# Substitutions in a minibinder against a Streptomyces SMI1/KNR4 protein

The starting design was a 69-residue minibinder modelled against an SMI1/KNR4 family protein from Streptomyces griseoluteus, possibly a single domain of it. All structures and binding effects here were computed, not measured, and may be mistaken.

Target sequence: MGPPLLEPEIRAFEISHGIELPPQYRSFVAEVGDGPAGPAHGLLPLITPRPEADDGWAVDDEWARDRLPGRLASPFPLTEPAPGRLGAAAGTLTRGTLALADAGCGMYARLVLNGPHAGEIWLLDPDWGGFTPWERDFHSWYTKWLTGVSQPSQG

Starting binder: GPSFKEQVLRAALAEDVDRLKELLANAKVVDEQFPPETMIRLKKAKDSGSDEAVRAAIAQIRDDLQAQQ

The predicted pose of the binder on its target:
Amino acid sequence: MGPPLLEPEIRAFEISHGIELPPQYRSFVAEVGDGPAGPAHGLLPLITPRPEADDGWAVDDEWARDRLPGRLASPFPLTEPAPGRLGAAAGTLTRGTLALADAGCGMYARLVLNGPHAGEIWLLDPDWGGFTPWERDFHSWYTKWLTGVSQPSQG
Amino acid sequence: GPSFKEQVLRAALAEDVDRLKELLANAKVVDEQFPPETMIRLKKAKDSGSDEAVRAAIAQIRDDLQAQQ
């Protein structure tokens, strides 16, 4: 995992994108770290991407899209789950959320940044499962993610 | 007829790897959601088509059902 971010770095990110990060995630990157060792099994970094070819990690398309101007600050459009294939609608429906982790097979854990679902973690599967609530907050999600990653990956 | 979710549950209870594999290969629409951890296992089984991944999805479904007791 990369080192914890400094307060000015986090604040600059928030100002640049016009957002306030949900407190539990903000505290995590400030106190614990930013991104894990290796891209396949951990959190995506908030600020400091690893060099693309150095360890096999390339800039994640979801990560890069999130940093396009205005996307993170845009209102999150869903009040209800959107099950099923999203296709091109995934680009619109993921506004106001931040990719936290690559769950494999095109799926992502996404952190909702604004609206009545702010702070919740949702499971994104644009090809089949849709975009649906997963956990109520970052702490609950990350605790299960650490435990579940070691057990559910038995295949 | 039975929903996609009902057919998956029946295959999982029967531990019918071939039937679940067929259901996943033909699934175009998810009409009812499983828990997120189960959806991840089903999607990995669908994408890989491997018996190992399908058995992992079956095991997760059976665990989910036991946890509801």

Below, residues numbered up to 69 belong to the binder and all higher numbers to the target.

The target's loop residue Trp128 was surrounded by binder Phe4, Leu24, Ala27, Val30, Met39, Leu42, Lys43 and Lys46. From helix 3, Pro36 and Ile40 rested on target strand residues, and Lys43 formed a salt bridge with Asp125. In the preceding binder loop, Gln33 touched Pro83 and Thr132. This design was the first baseline, the running best against which each trial was compared.

## Trial 1: p.Val30Ser

The calculation was indifferent to p.Val30Ser. Valine had packed against target Trp128, whereas the smaller, polar serine only grazed it and Gly84. Binder Val29 gained contact with Arg85, perhaps compensating, while Gln33 lost its hydrogen bond to the Gly129 backbone. The baseline was kept.

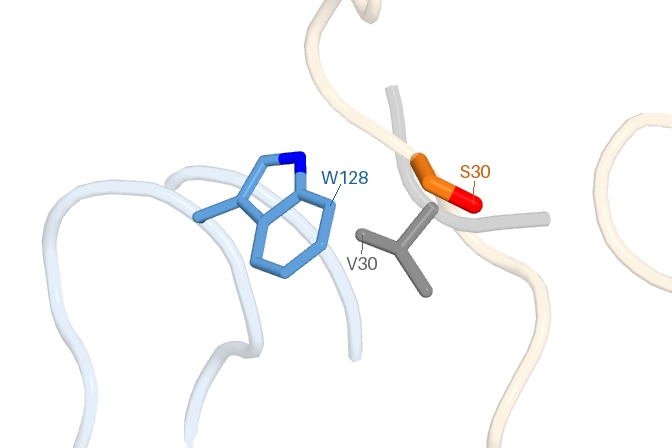
Close-up of p.Val30Ser beside Trp128, with the old side chain gray, the new one orange and target residues blue. In every panel, a dashed line is a polar contact in that particular model; only those that persist from model to model count as bonds in the text.

## Trial 2: p.Pro36Ile

The predicted effect of p.Pro36Ile was strongly negative. Proline in helix 3 had lain against target Trp134, but the isoleucine variant could not be placed reliably. The site may suit proline's compact ring and fixed backbone better than a branched side chain.

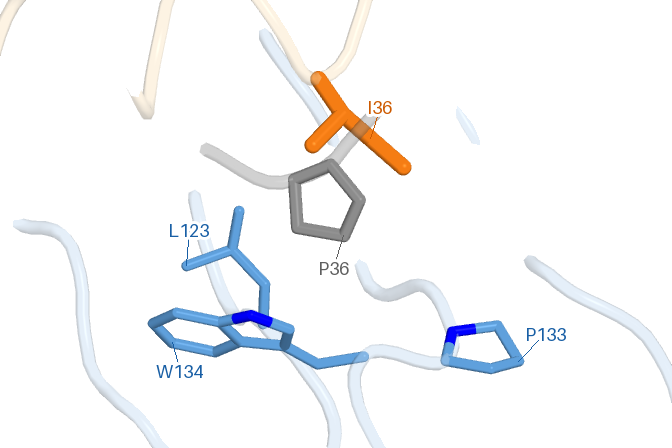
The p.Pro36Ile variant overlaid on the baseline pose, with target Leu123, Pro133 and Trp134.

## Trial 3: p.Ala27Leu

The calculation heavily disfavored p.Ala27Leu. This loop alanine had sat directly against target Trp128, and with leucine no dependable binding mode emerged. In this arrangement of the loop, there was probably too little room for a larger side chain.

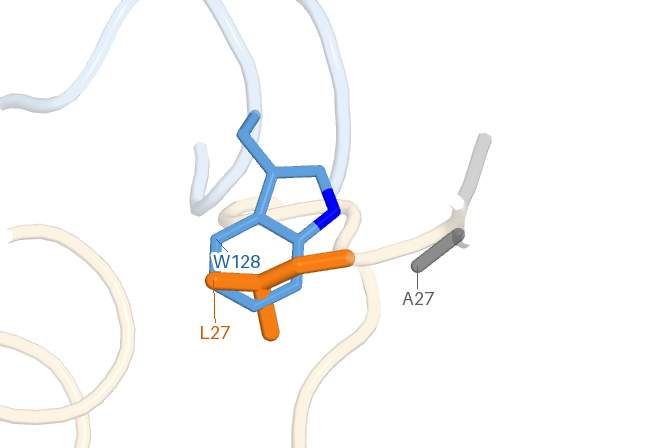
The p.Ala27Leu variant overlaid on the baseline pose, with target Trp128.

## Trial 4: p.Val30Pro

The substitution p.Val30Pro was computed to be favorable and became part of the baseline. Proline preserved valine's packing on target Trp128, and binder Val29 now reached Gly84. The ring plausibly restrained the loop while still offering a nonpolar face to the tryptophan.

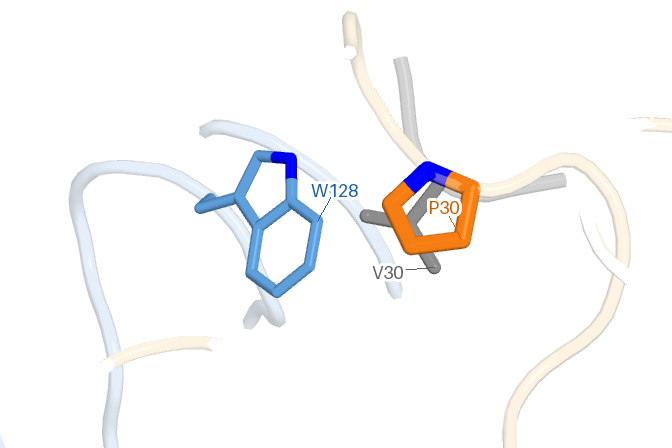
Close-up of p.Val30Pro with target Trp128.

## Trial 5: p.Gln33Leu

For p.Gln33Leu, the predicted effect was sharply negative, leaving the complex without a trustworthy pose. Glutamine had touched target Pro83 and hydrogen-bonded to the Gly129 backbone, which leucine's side chain cannot do. That bond may have mattered in this baseline, although trial 1 had lost it without penalty.

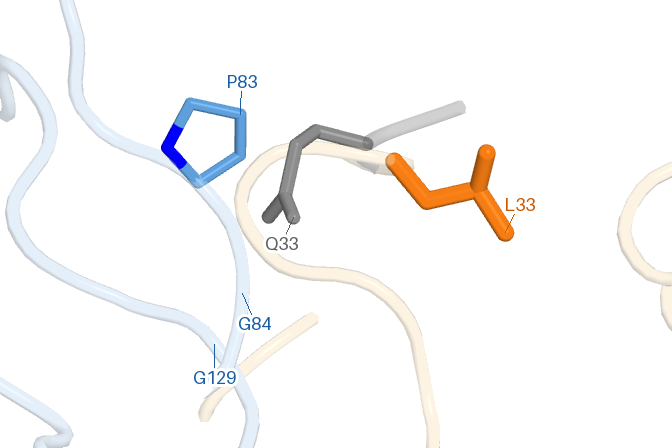
The p.Gln33Leu variant overlaid on the baseline pose, with target Pro83, Gly84 and Gly129.

## Trial 6: p.Lys28Arg and p.Pro36Tyr

Together, p.Lys28Arg and p.Pro36Tyr were disfavored by the calculation. Position 28 kept its backbone hydrogen bond to target Trp128. Tyrosine reached beyond Trp134 to Ala103, Met107 and Leu123 and hydrogen-bonded to the Ala103 backbone. However, the binder shifted: Gln33 traded Pro83 for Pro81, and Glu37 lost its hydrogen bond to Trp134. The bulky ring may have displaced the binder, but neither substitution was tested alone.

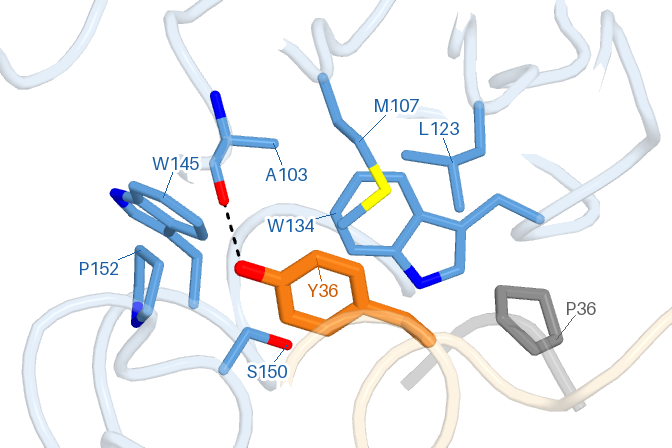
Close-up of p.Pro36Tyr with target residues including Ala103, Met107, Leu123 and Trp134.

## Trial 7: p.Val29Gly

The calculation favored p.Val29Gly, which was carried forward. Valine had packed against target Gly84, while glycine merely brushed Trp128. The gains came nearby: binder Leu24 packed on Trp128, the Asn26 backbone hydrogen-bonded to it, and Lys28 paired backbone to backbone with Arg85. Gln33 left Pro83, and Lys44 lost a bond to Ala103. Glycine's small size and flexibility probably let the loop settle against the target.

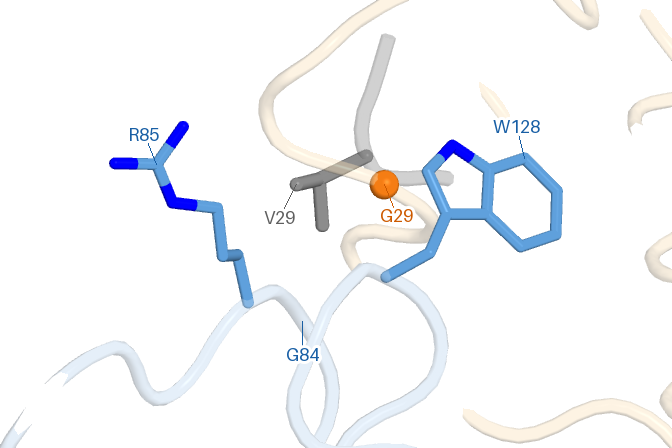
Close-up of p.Val29Gly with target Gly84, Arg85 and Trp128.

## Trial 8: p.Glu32His

With p.Glu32His, the result was computed to be highly unfavorable, and no reliable pose was found. The loop glutamate had made only glancing contact with target Pro83, so the contacts did not explain so large an effect.

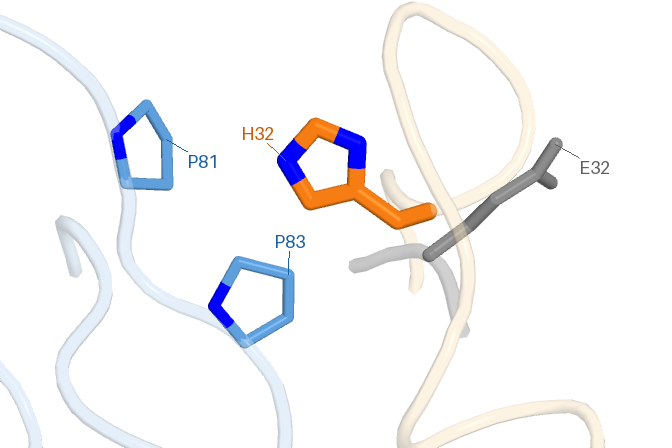
Close-up of p.Glu32His with target Pro81 and Pro83.

## Trial 9: p.Gln33Leu

Retried on the baseline containing Gly29, p.Gln33Leu had an essentially neutral predicted effect and was not retained. Glutamine now packed on target Pro81 and Thr132 without bonding to Gly129. Leucine kept both contacts and added Pro83. With no hydrogen bond left to lose, a nonpolar side chain was apparently acceptable.

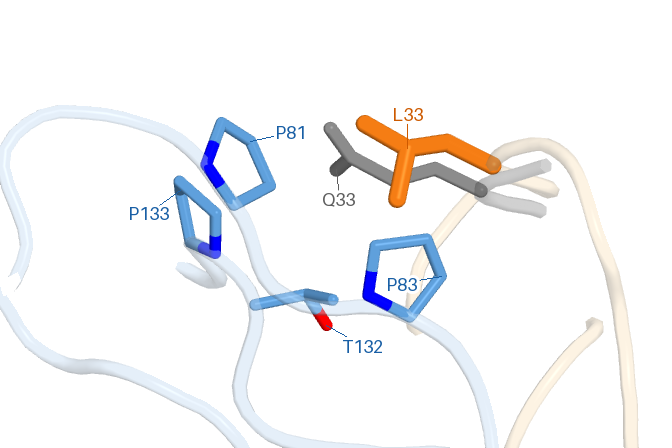
Close-up of p.Gln33Leu with target Pro81, Pro83, Thr132 and Pro133.

## Trial 10: p.Lys28Arg and p.Glu32Phe

The pair p.Lys28Arg and p.Glu32Phe had a negative predicted effect. Position 28 lost its backbone pairing with target Arg85, and position 32 went from skimming Pro83 to packing on Trp128. Binder Glu37 gained contact with Val149, but Asn26 lost its bond to Trp128, and Gln33 left Pro81 and Thr132. The new aromatic contact seemingly did not repay the disturbance to the loop, though either substitution could have been responsible.

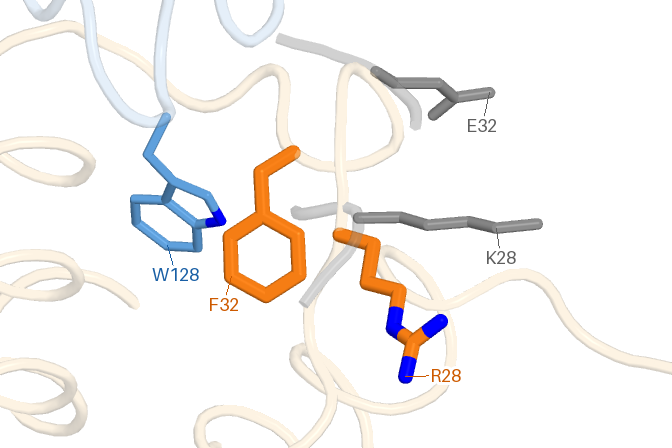
Close-up of p.Glu32Phe and p.Lys28Arg with target Trp128, the old binder overlaid on the new pose.

## Trial 11: p.Lys28Glu and p.Gln33Leu

Combining p.Lys28Glu with p.Gln33Leu was favored by the calculation, and both entered the baseline. Glu28 preserved the backbone pairing with target Arg85, while Leu33 again added Pro83 to the Pro81 and Thr132 contacts. Leucine alone had been neutral on the same baseline, which pointed to Glu28 or to the combination. A negative charge may suit the neighborhood of Arg85 better than a positive one, although no salt bridge appeared.

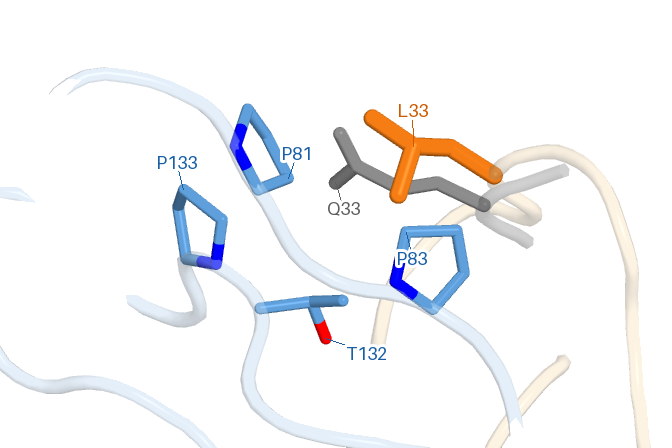
Close-up of p.Gln33Leu with target Pro81, Pro83, Thr132 and Pro133.

## Trial 12: p.Gly29Glu

The substitution p.Gly29Glu was computed to be unfavorable. Like glycine, glutamate made only marginal contacts, now including target Arg85. Binder Leu24 and Asn26 lost their hold on Trp128, and Glu28 its pairing with Arg85, despite new helix 3 contacts from Glu37, Met39 and Lys44. This largely reversed trial 7, suggesting that the loop fit best with no side chain at position 29.

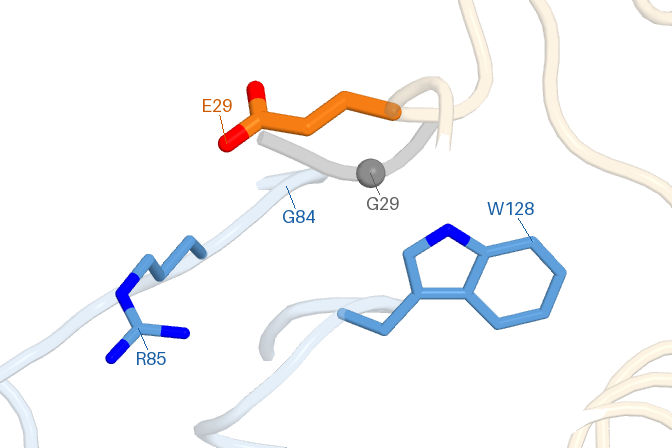
Close-up of p.Gly29Glu with target Gly84, Arg85 and Trp128.

## Trial 13: p.Pro30Ala

The calculation disfavored p.Pro30Ala. Alanine kept proline's packing on target Trp128 and backbone bond with Gly84, and added a backbone bond with Trp128. Binder Ala27 and Glu37 also gained contacts, but the Asn26–Trp128 and Glu28–Arg85 hydrogen bonds disappeared. Proline's value therefore seemed to lie in shaping the loop.

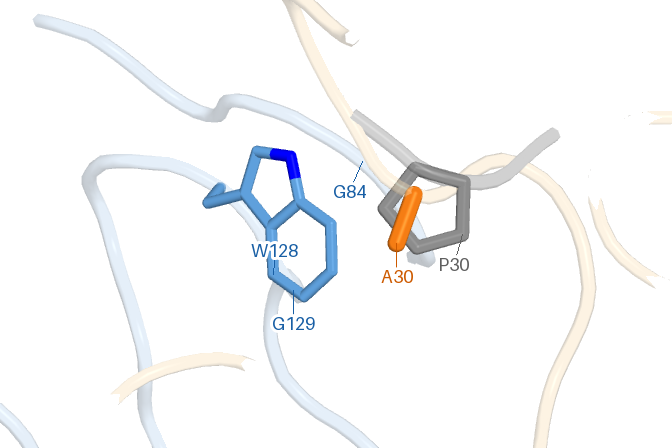
Close-up of p.Pro30Ala with target Gly84, Trp128 and Gly129.

## Trial 14: p.Lys43Leu

A large negative effect was predicted for p.Lys43Leu, whose placement on the target became uncertain. Lysine's hydrocarbon stem had packed against target Met107 and Trp128, while its amine formed the Asp125 salt bridge and bonded to the Cys105 backbone. Leucine is shorter and uncharged, and presumably left those polar partners unsatisfied.

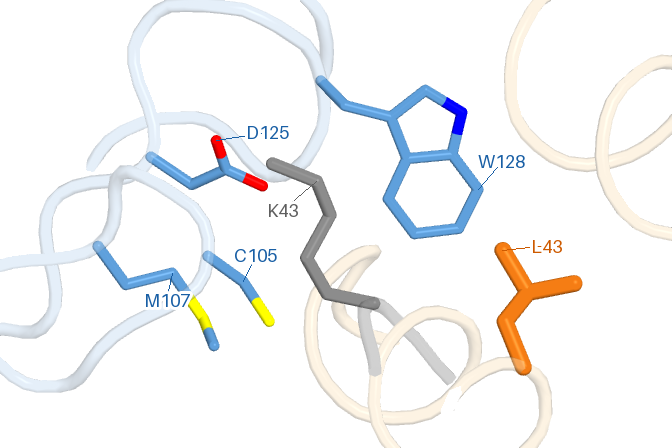
The p.Lys43Leu variant overlaid on the baseline pose, with target Cys105, Met107, Asp125 and Trp128.

## Trial 15: p.Ala27Leu

On this baseline, p.Ala27Leu was neither favored nor disfavored, and alanine stayed. Ala27 now lay only loosely near target Arg85, Asp127 and Trp128, and Leu27 interacted just through a backbone hydrogen bond to Arg85. The rearranged loop had probably relieved the crowding inferred in trial 3.

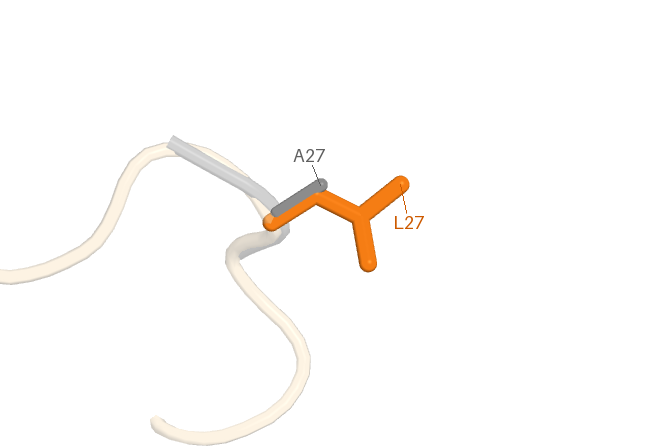
Close-up of p.Ala27Leu, with no target residue near enough to be drawn.

## Trial 16: p.Asp47Gly

The predicted effect of p.Asp47Gly was negligible, and the baseline was unchanged. Aspartate in helix 3 had rested against target Cys105, whereas glycine made no consistent contact. That interaction evidently contributed little.

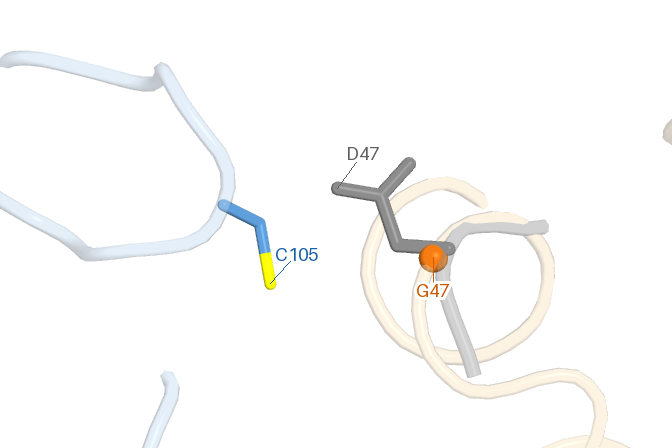
Close-up of p.Asp47Gly with target Cys105.

## The final design

The best design came from trial 11 and carried p.Lys28Glu, p.Val29Gly, p.Pro30Ala's reverse, proline at position 30 (p.Val30Pro), and p.Gln33Leu, all in one binder loop. It was strongly favored over the start by the calculation, and its interface was predicted with confidence.

Final binder: GPSFKEQVLRAALAEDVDRLKELLANAEGPDELFPPETMIRLKKAKDSGSDEAVRAAIAQIRDDLQAQQ

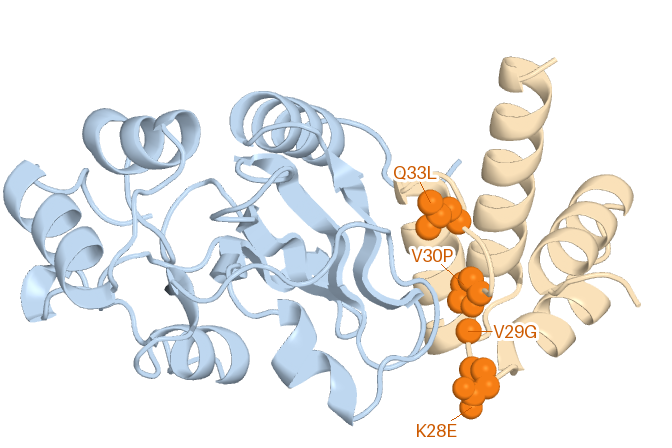
The whole final complex, with the target pale blue, the binder pale orange and side chains differing from the start as orange spheres.

## What this target wants

The predictions favored enclosing target Trp128 with nonpolar surfaces from binder Phe4, Leu24, Pro30, Leu42 and the stems of Lys43 and Lys46. Position 43 called for a long, positive side chain reaching Asp125 and the Cys105 backbone. Compact Pro36 suited Trp134, and Ile40, never varied, covered Met107, Leu123 and Trp134.

In the binder loop, the calculation preferred glycine at 29 and proline at 30, supporting backbone hydrogen bonds to target Gly84, Arg85 and Trp128. It also favored Glu28 together with Leu33, which lay on Pro81, Pro83 and Thr132.

The predictions argued against removing the charge at 43, adding bulk at 36, or placing aromatic rings at 32, though the tyrosine and phenylalanine evidence came from paired substitutions. Asp47 appeared dispensable. Leucine at 27 or 33 was tolerated only after the loop had changed, and extra contacts did not help when they came with the loss of its backbone bonds.